# Editing a minibinder against an SGNH/GDSL hydrolase

The target is an SGNH/GDSL hydrolase family protein from Bacillota.

Target sequence: MLIKKNQKVLMIGDSVTDCNRRDQNSAYLGHAYPHIVASKFYLEHPDMDVEVINKGISGDTSKMLVDRWQVDVVDMKPDILTILIGINDVWRHYDTPDVTRRVSKEDYIKNMRFMIESMIDKTKKIIILSPFYLEENMSKPMKAQAHDYIVALRALVKEYDVLFIDLQKEFEKLMKKYTYDQLTFKTDKIHPTMFGQYVIATLIYDTLTK

Starting binder sequence: MTEREREWEREIRRIGVRALEAWFLYRRARDDGDPELADAALRRAKRLFRELLDLWPEIIGEIAR

Here is the predicted structure of the unmutated complex.
């Protein structure tokens, strides 16, 4: 397996990762994919002493991850690091007049490159998960922009020895059988339902146990 | 998030906090050399994690209907 005994898995991102992890004591992992992954390890492989850590913060952009990177990632010394970030970088162009909250595609890629390069020699493996947005109409400006960021991320990850989980493609495959609102909230097409969270957890766990 | 989804979240949180507490008790008891407590805590943690993970097919089934 990619995961080994006594390894620390740190999962960082935004609201998709946070899932109310901060509403309980510091040991709680939220009610979604980080907790599902941890539960599978603790039930199925208790002797491995794997530790799962959730560092998601609702609303974060890639810039905000960079701002907290030393304390929340580097100082934590993870063996395996998962990063799921980028949809808020796009979304801030559309949901607020405050242009200082926006993160350009060039800055998104600069921030993702920083995150990878700062940790690639300090971790056993980095797993990058694509952002996703289940809007199907490519004529909508936010969908076109989210697509551009995802395409740029796909190119970036090929430059490094990292694993990549293309959540956008995985959800598109599932949308051949399920509707977008079975997988994400109808109102935004971004926040996963509990079904969408379980999909993310399954993909991560299968990658770690491969 | 619907009221049904909030109910599922609350149930997951209740069971999940207890499961993690039992898990960390297991680790502490094992590291402290208390095998009877460690064994009991591990059995409780595994029961709670199984209960927690068994909720997910039910939740997914409701959403996918």
């Amino acid at each position: 397996m990619l995961i080994k005994k006594n390894q620390k898995v740190l999962m960082i991102g935004d609201s998709v990762t946070d899932c109310n992890r901060r509403d309980q004591n510091s040991a709680y992992l939220g009610h979604a994919y980080p907790h599902i992954v941890a539960s599978k390890f603790y039930l199925e492989h208790p002797d491995m002493d794997v530790e799962v850590i959730n560092k998601g913060i609702s609303g974060d952009t890639s810039k905000m991850l960079v701002d907290r990177w030393q304390v929340d990632v580097v100082d934590m010394k993870p063996d395996i690091l998962t990063i799921l970030i980028g949809i808020n970088d796009v979304w801030r162009h559309y949901d607020t007049p405050d242009v200082t909250r926006r993160v350009s595609k060039e800055d998104y890629i600069k921030n993702m490159r920083f995150m990878i390069e700062s940790m690639i020699d300090k971790t056993k493996k980095i797993i990058i998960l694509s952002p996703f947005y289940l809007e199907e109409n490519m004529s909508k400006p936010m969908k076109a922009q989210a697509h551009d960021y995802i395409v740029a991320l796909r190119a970036l990850v090929k430059e490094y020895d990292v694993l990549f989980i293309d959540l956008q493609k995985e959800f598109e495959k599932l949308m051949k059988k399920y509707t977008y609102d079975q997988l994400t909230f109808k109102t935004d097409k971004i926040h996963p339902t509990m079904f969408g969270q379980y999909v993310i957890a399954t993909l991560i766990y299968d990658t770690l146990t491969k | 998030m619907t009221e049904r989804e909030r109910e599922w979240e609350r149930e997951i949180r209740r069971i999940g906090v207890r499961a993690l507490e039992a898990w960390f008790l297991y680790r502490r008891a094992r590291d402290d050399g208390d095998p009877e407590l460690a064994d009991a805590a591990l059995r409780r943690a595994k029961r709670l994690f199984r209960e927690l993970l068994d909720l997910w097919p039910e939740i997914i089934g409701e959403i996918a209907r």

All structures and binding effects described here are computed predictions, not experimental measurements.

## The binder's C-terminal end and its first helix

Ile63, near the end of the binder's second helix, rests against the target's Gln182, Met194 and Phe195. Is I63K tolerated without loss of predicted affinity?

Result: No, predicted affinity falls sharply. Lys63 still reaches Gln182 and Phe195 but leaves Met194, and the backbone of binder Ala64 loses its hydrogen bond to Gln182. A charged side chain is probably a poor match for this greasy patch. The starting design remains the parent sequence.

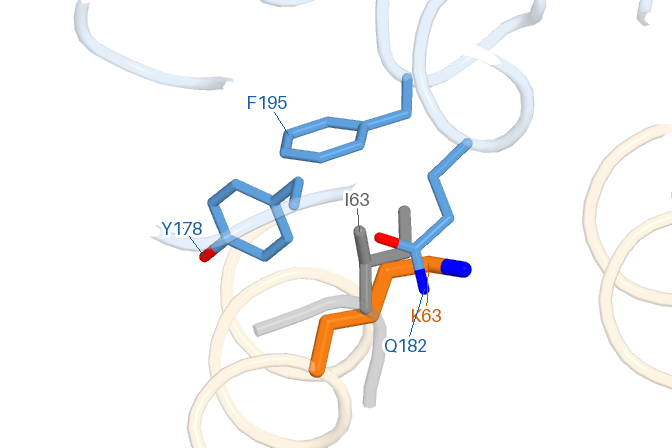
I63K near target Tyr178, Gln182 and Phe195, with the old binder laid onto the new pose, the old side chain in gray, the new one in orange and target residues in blue. These views use one predicted model apiece and draw its polar contacts as dashes; a bond that most other predictions lack is treated as absent in the text.

On the binder's first helix, Glu9 lies against the target's His31 and hydrogen bonds to it. Is complex formation predicted to be favoured or disfavoured by E9D?

Result: Neither; the prediction is about the same. The shorter Asp9 gives up His31 and only grazes target Met194, which suggests that the hydrogen bond contributes little. The edit is not kept.

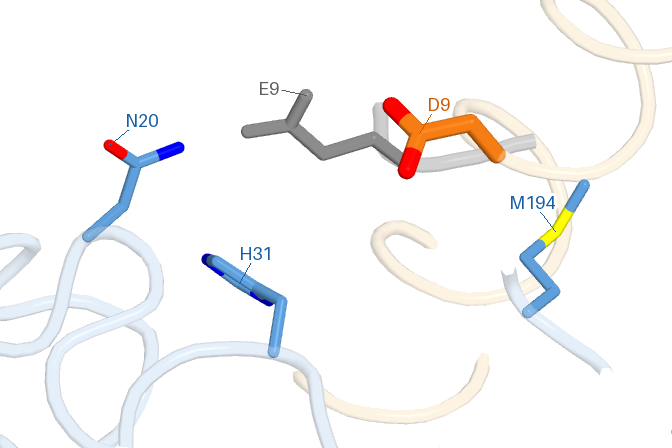
E9D with target Asn20, His31 and Met194.

Binder Ile63, with its contacts to target Gln182, Met194 and Phe195, can also be swapped for an aromatic residue. Is I63Y likely to make the binder stickier?

Result: No, likely less sticky, so Ile63 stays. Tyr63 touches target Thr193, Met194 and Phe195, and its backbone hydrogen bonds to Gln182. The contacts show no obvious flaw, but with lysine also faring poorly, the site seems to prefer a compact hydrophobic side chain.

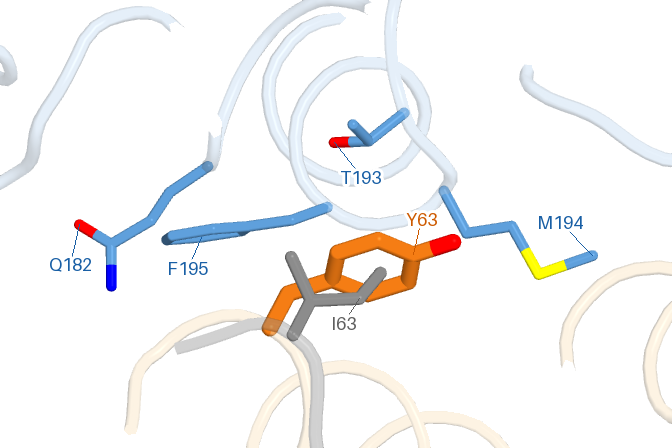
I63Y with target Gln182, Thr193, Met194 and Phe195.

Binder Ile60 sits on target Phe195 and Tyr198, while binder Ala64 touches Tyr178 and Phe195 and bonds to Gln182 through its backbone. Could I60V/A64Q cost the binder some of its predicted grip?

Result: No, the modelled grip stays about as before. Val60 keeps both aromatic partners, and Gln64 adds a hydrogen bond to Tyr178 on top of alanine's contacts. That bond brings no evident gain, though the edits could be offsetting each other. The parent sequence is unchanged.

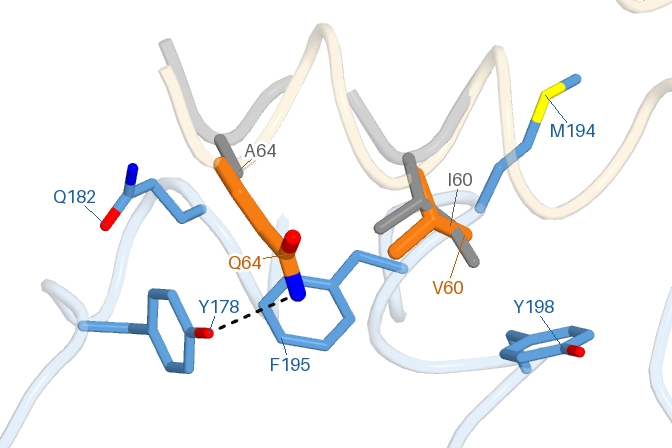
I60V/A64Q with target Tyr178, Gln182, Met194, Phe195 and Tyr198.

The next variant changes only binder Ala64, the small residue beside target Tyr178, Gln182 and Phe195. Does A64Y make the binder stick better in the model?

Result: No, predicted binding is worse, and the edit is dropped. Tyr64 leans on Gln182 and Phe195 but loses Tyr178 and the backbone hydrogen bond. Contacts along the binder's first helix shift too, so a rigid ring here may nudge the whole binder out of place.

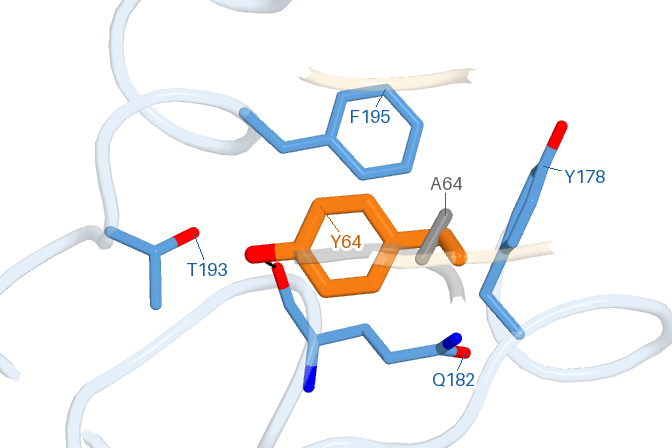
A64Y with target Tyr178, Gln182, Thr193 and Phe195.

## Along the faces of both helices

Binder Arg13 only brushes the target loop carrying Asn20, Asp23, Gln24 and Tyr28, and binder Ile60 contacts Phe195 and Tyr198. Is the target predicted to be bound less tightly after R13E/I60V?

Result: No, more tightly in the model, and this variant becomes the parent sequence. Glu13 settles against Tyr28, while Val60 keeps isoleucine's partners. A negative charge might suit the nearby target Arg22 better than a positive one, but neither edit is tested alone, so neither can take the credit.

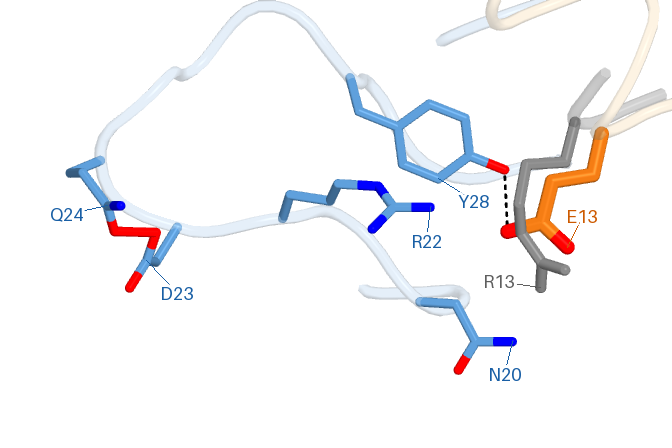
R13E with target Asn20, Arg22, Asp23, Gln24 and Tyr28.

Midway along the binder's second helix, Phe49 covers target Ser39 and Tyr42, and Leu53 lies on Ser39, Lys40 and Leu43. Is F49Y/L53E tolerated without loss of predicted affinity?

Result: No, the predicted loss is large, and both edits are discarded. The variant has no reliable modelled position on the target, so there are no new contacts to interpret. Burying a glutamate where leucine sat is plausibly costly, although this pair alone cannot show which edit is responsible.

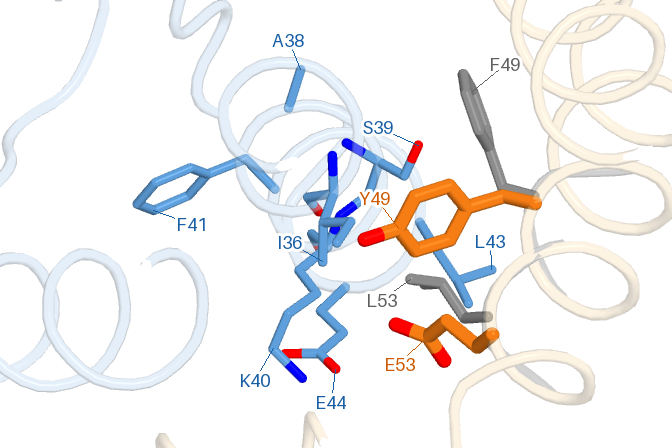
F49Y/L53E laid onto the earlier design's pose, with target Ile36, Ala38, Ser39, Lys40, Phe41, Leu43 and Glu44.

In the current parent sequence, binder Glu9 touches target His31 without a hydrogen bond. Is modelled complex formation favoured or disfavoured by E9D in this setting?

Result: Neither; predicted formation is essentially unaffected. Asp9 trades His31 for target Met194. Either acidic residue appears to serve here, and Glu9 stays.

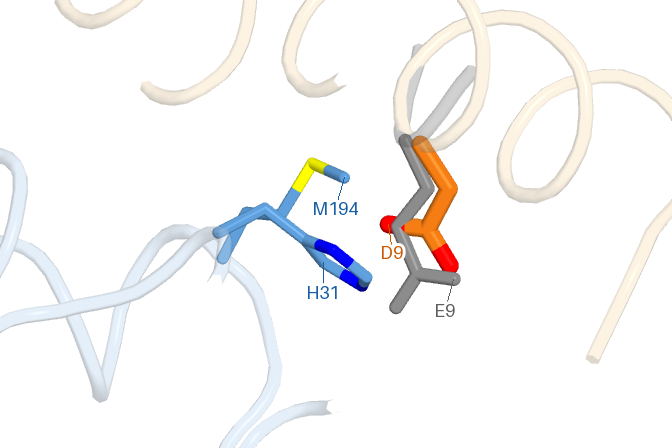
E9D with target His31 and Met194.

Leu20, on the binder's first helix, nestles among target Tyr28, Leu29, His35 and Tyr42. Is L20S likely to make the binder stickier?

Result: No, likely far less sticky, and Leu20 is retained. Ser20 hydrogen bonds to the backbone of target Ala27 but gives up all of leucine's packing. A small polar side chain probably leaves this largely hydrophobic site unfilled, and the new bond does not compensate.

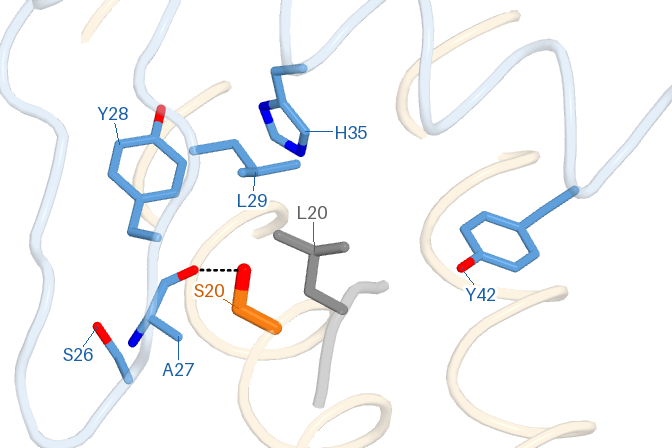
L20S with target Ser26, Ala27, Tyr28, Leu29, His35 and Tyr42.

## Around the target's Tyr198

Pro57 lies within the binder's second helix and makes only glancing contact with target Tyr198. Could P57L cost the binder some of its predicted grip?

Result: No, the modelled grip tightens, and P57L joins the parent sequence. Leu57 lies against Tyr198. Elsewhere, binder Trp56 gains target His31, binder Glu5 reaches Phe185, and binder Glu13 forms a salt bridge with Arg22, while binder Leu20 loses Tyr42. Leucine probably helps by covering the aromatic ring, and perhaps by restoring the backbone hydrogen bond that proline cannot donate in a helix.

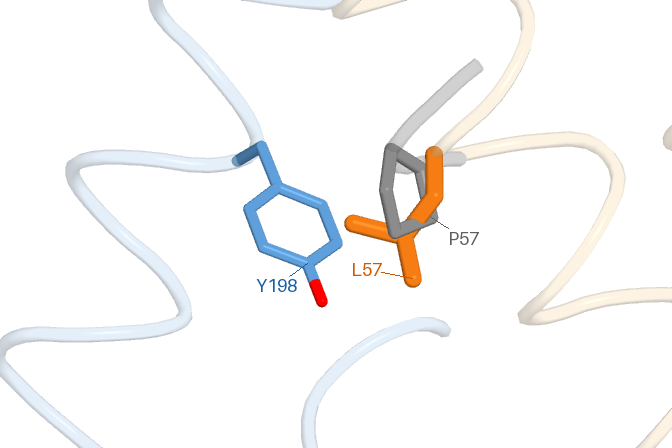
P57L with target Tyr198.

About a turn further on, binder Val60 touches target Phe195 and Tyr198. Does V60F make the binder stick better in the model?

Result: No, it worsens predicted binding, so Val60 stays. Phe60 keeps Phe195 but loses Tyr198, and binder Ile12 comes away from target Met194. Valine and isoleucine both reach the two rings, so phenylalanine may be too bulky to sit there in the same way.

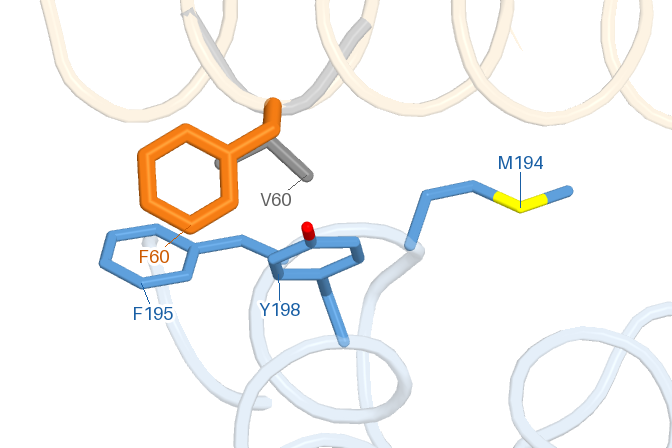
V60F with target Met194, Phe195 and Tyr198.

## The target's His35 to Leu43 helix, and Phe185

Binder Glu5 touches target Phe185, and far along the interface binder Lys46 rests on Leu43. Is the target predicted to be bound less tightly after E5D/K46R?

Result: No, about equally tightly in the model. Asp5 still meets Phe185, and Arg46 replaces lysine's packing with a hydrogen bond to the Leu43 backbone. Both edits preserve charge near the rim, which may explain the small effect. Neither is carried forward.

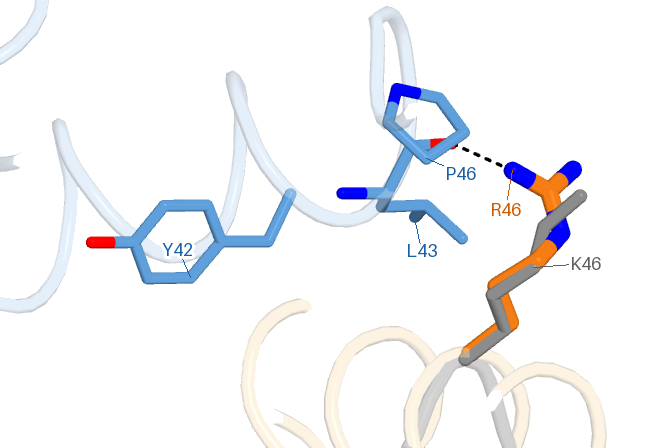
K46R with target Tyr42, Leu43 and Pro46.

Binder Leu53 spans target Ser39, Lys40 and Leu43. Is L53H tolerated without loss of predicted affinity?

Result: No, predicted affinity drops, and Leu53 stays. His53 holds on to Lys40 alone, and binder Lys46 also loses Leu43. A flat, polar ring seems less able than leucine to fill the space along this target helix, which agrees with the earlier variant containing Glu53.

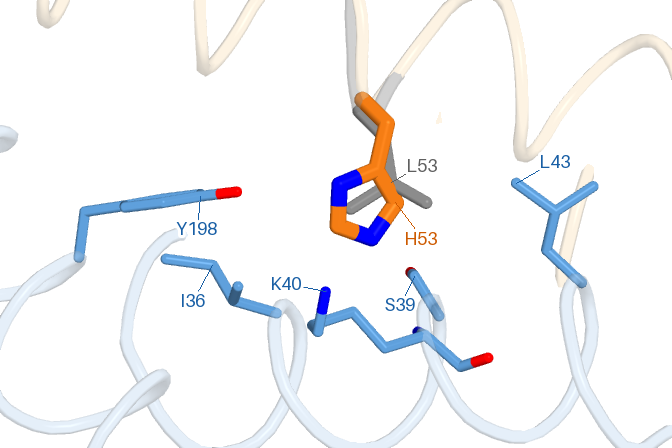
L53H with target Ile36, Ser39, Lys40, Leu43 and Tyr198.

Its neighbour, binder Phe49, lies over target Ser39 and Tyr42. Is modelled complex formation favoured or disfavoured by F49Y on its own?

Result: Neither; the prediction hardly moves, and the edit is not kept. Tyr49 preserves the ring's contacts and adds packing and a hydrogen bond with target His35, which binder Leu52 no longer touches. This points to L53E as the likelier cause of the large predicted loss with F49Y/L53E, although the parent sequence has since gained Leu57.

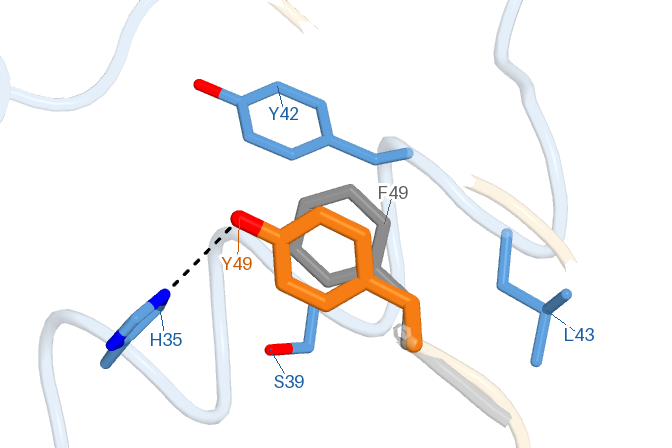
F49Y with target His35, Ser39, Tyr42 and Leu43.

## The target's Asn20 to His31 loop and its aromatic patch

Binder Glu13 now hydrogen bonds to target Asn20, pairs with Arg22, and meets Tyr28 through packing and a backbone hydrogen bond. Is E13Y likely to make the binder stickier?

Result: No, likely unchanged, and Glu13 stays. Tyr13 instead hydrogen bonds to target Asp23 and Asn25 and leans on His31. Binder Val17 and Leu20 gain contacts, while binder Met1 and Glu5 leave Phe185. The loop seems to offer alternative partners of similar worth.

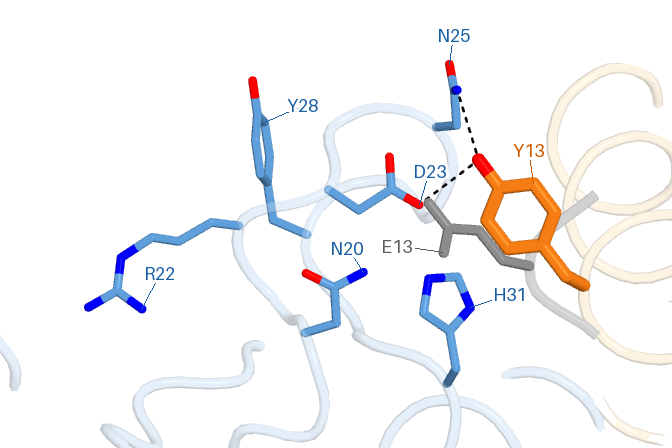
E13Y with target Asn20, Arg22, Asp23, Asn25, Tyr28 and His31.

Binder Leu57 covers target Tyr198, and binder Ala64 touches Tyr178 and Phe195 while its backbone bonds to Gln182. Could L57E/A64F cost the binder some of its predicted grip?

Result: Yes, the modelled grip loosens greatly, and neither edit is kept. Glu57 still touches Tyr198 and hydrogen bonds to it, but Phe64 retains only Tyr178. Binder Glu13 also loses its salt bridge. The ring at 64 echoes A64Y, and a charge at 57 may add to the cost, but their shares cannot be separated.

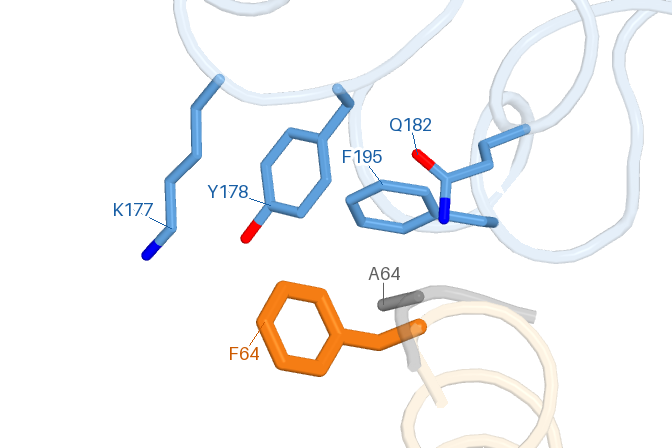
A64F with target Lys177, Tyr178, Gln182 and Phe195.

Back on the first helix, binder Glu13 engages target Asn20, Arg22 and Tyr28. Does E13W make the binder stick better in the model?

Result: No, predicted binding stays roughly where it was, and the edit is not adopted. Trp13 rests on target His31 and hydrogen bonds to it, with the same shifts elsewhere as for Tyr13. Since both aromatics match glutamate, the Arg22 salt bridge appears replaceable.

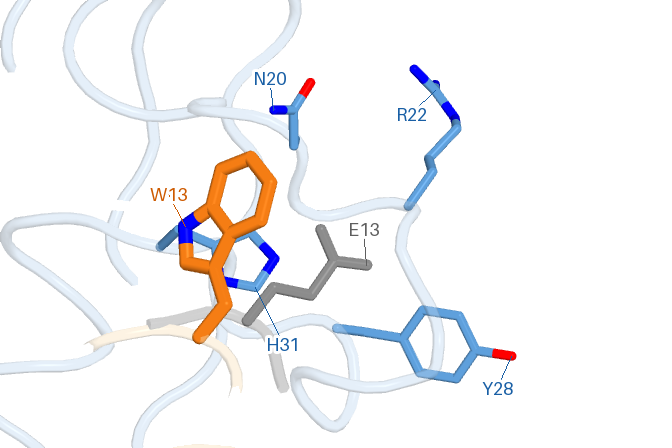
E13W with target Asn20, Arg22, Tyr28 and His31.

## What this target wants from a binder

The best design carries R13E/P57L/I60V. It is predicted to bind far better than the starting design, and its interface is modelled with confidence.

Final binder sequence: MTEREREWEREIERIGVRALEAWFLYRRARDDGDPELADAALRRAKRLFRELLDLWLEIVGEIAR

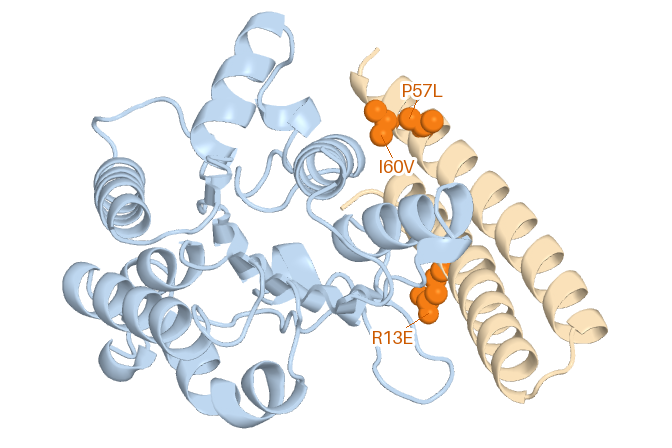
The whole final complex, with the target in pale blue, the binder in pale orange and the side chains that differ from the start as orange spheres.

The predictions favour medium-sized aliphatic side chains at the heart of the interface. Binder Leu20 fits against target Tyr28, Leu29 and His35, and binder Leu53 against Ser39, Lys40 and Leu43. Further along, binder Leu57, Val60 and Ile63 cover the target patch formed by Met194, Phe195 and Tyr198. Binder position 49 accepts phenylalanine or tyrosine over target Ser39 and Tyr42. Binder Trp23, Trp56 and the salt bridges from Arg27 and Arg30 to target Asp49 also contribute contacts, though no variant tests them.

The rim appears more forgiving. Binder position 13 does about equally well with glutamate, tyrosine or tryptophan, and swaps that preserve charge at 5, 9 and 46 change little.

The predictions argue against polar or charged replacements at binder positions 20, 53 and 63, proline at 57, and aromatic rings at 60, 63 and 64. Alanine suffices at 64, where glutamine also seems to fit. New hydrogen bonds repeatedly bring no predicted gain, so the better guide is to keep the target's hydrophobic patches covered with side chains of the right size.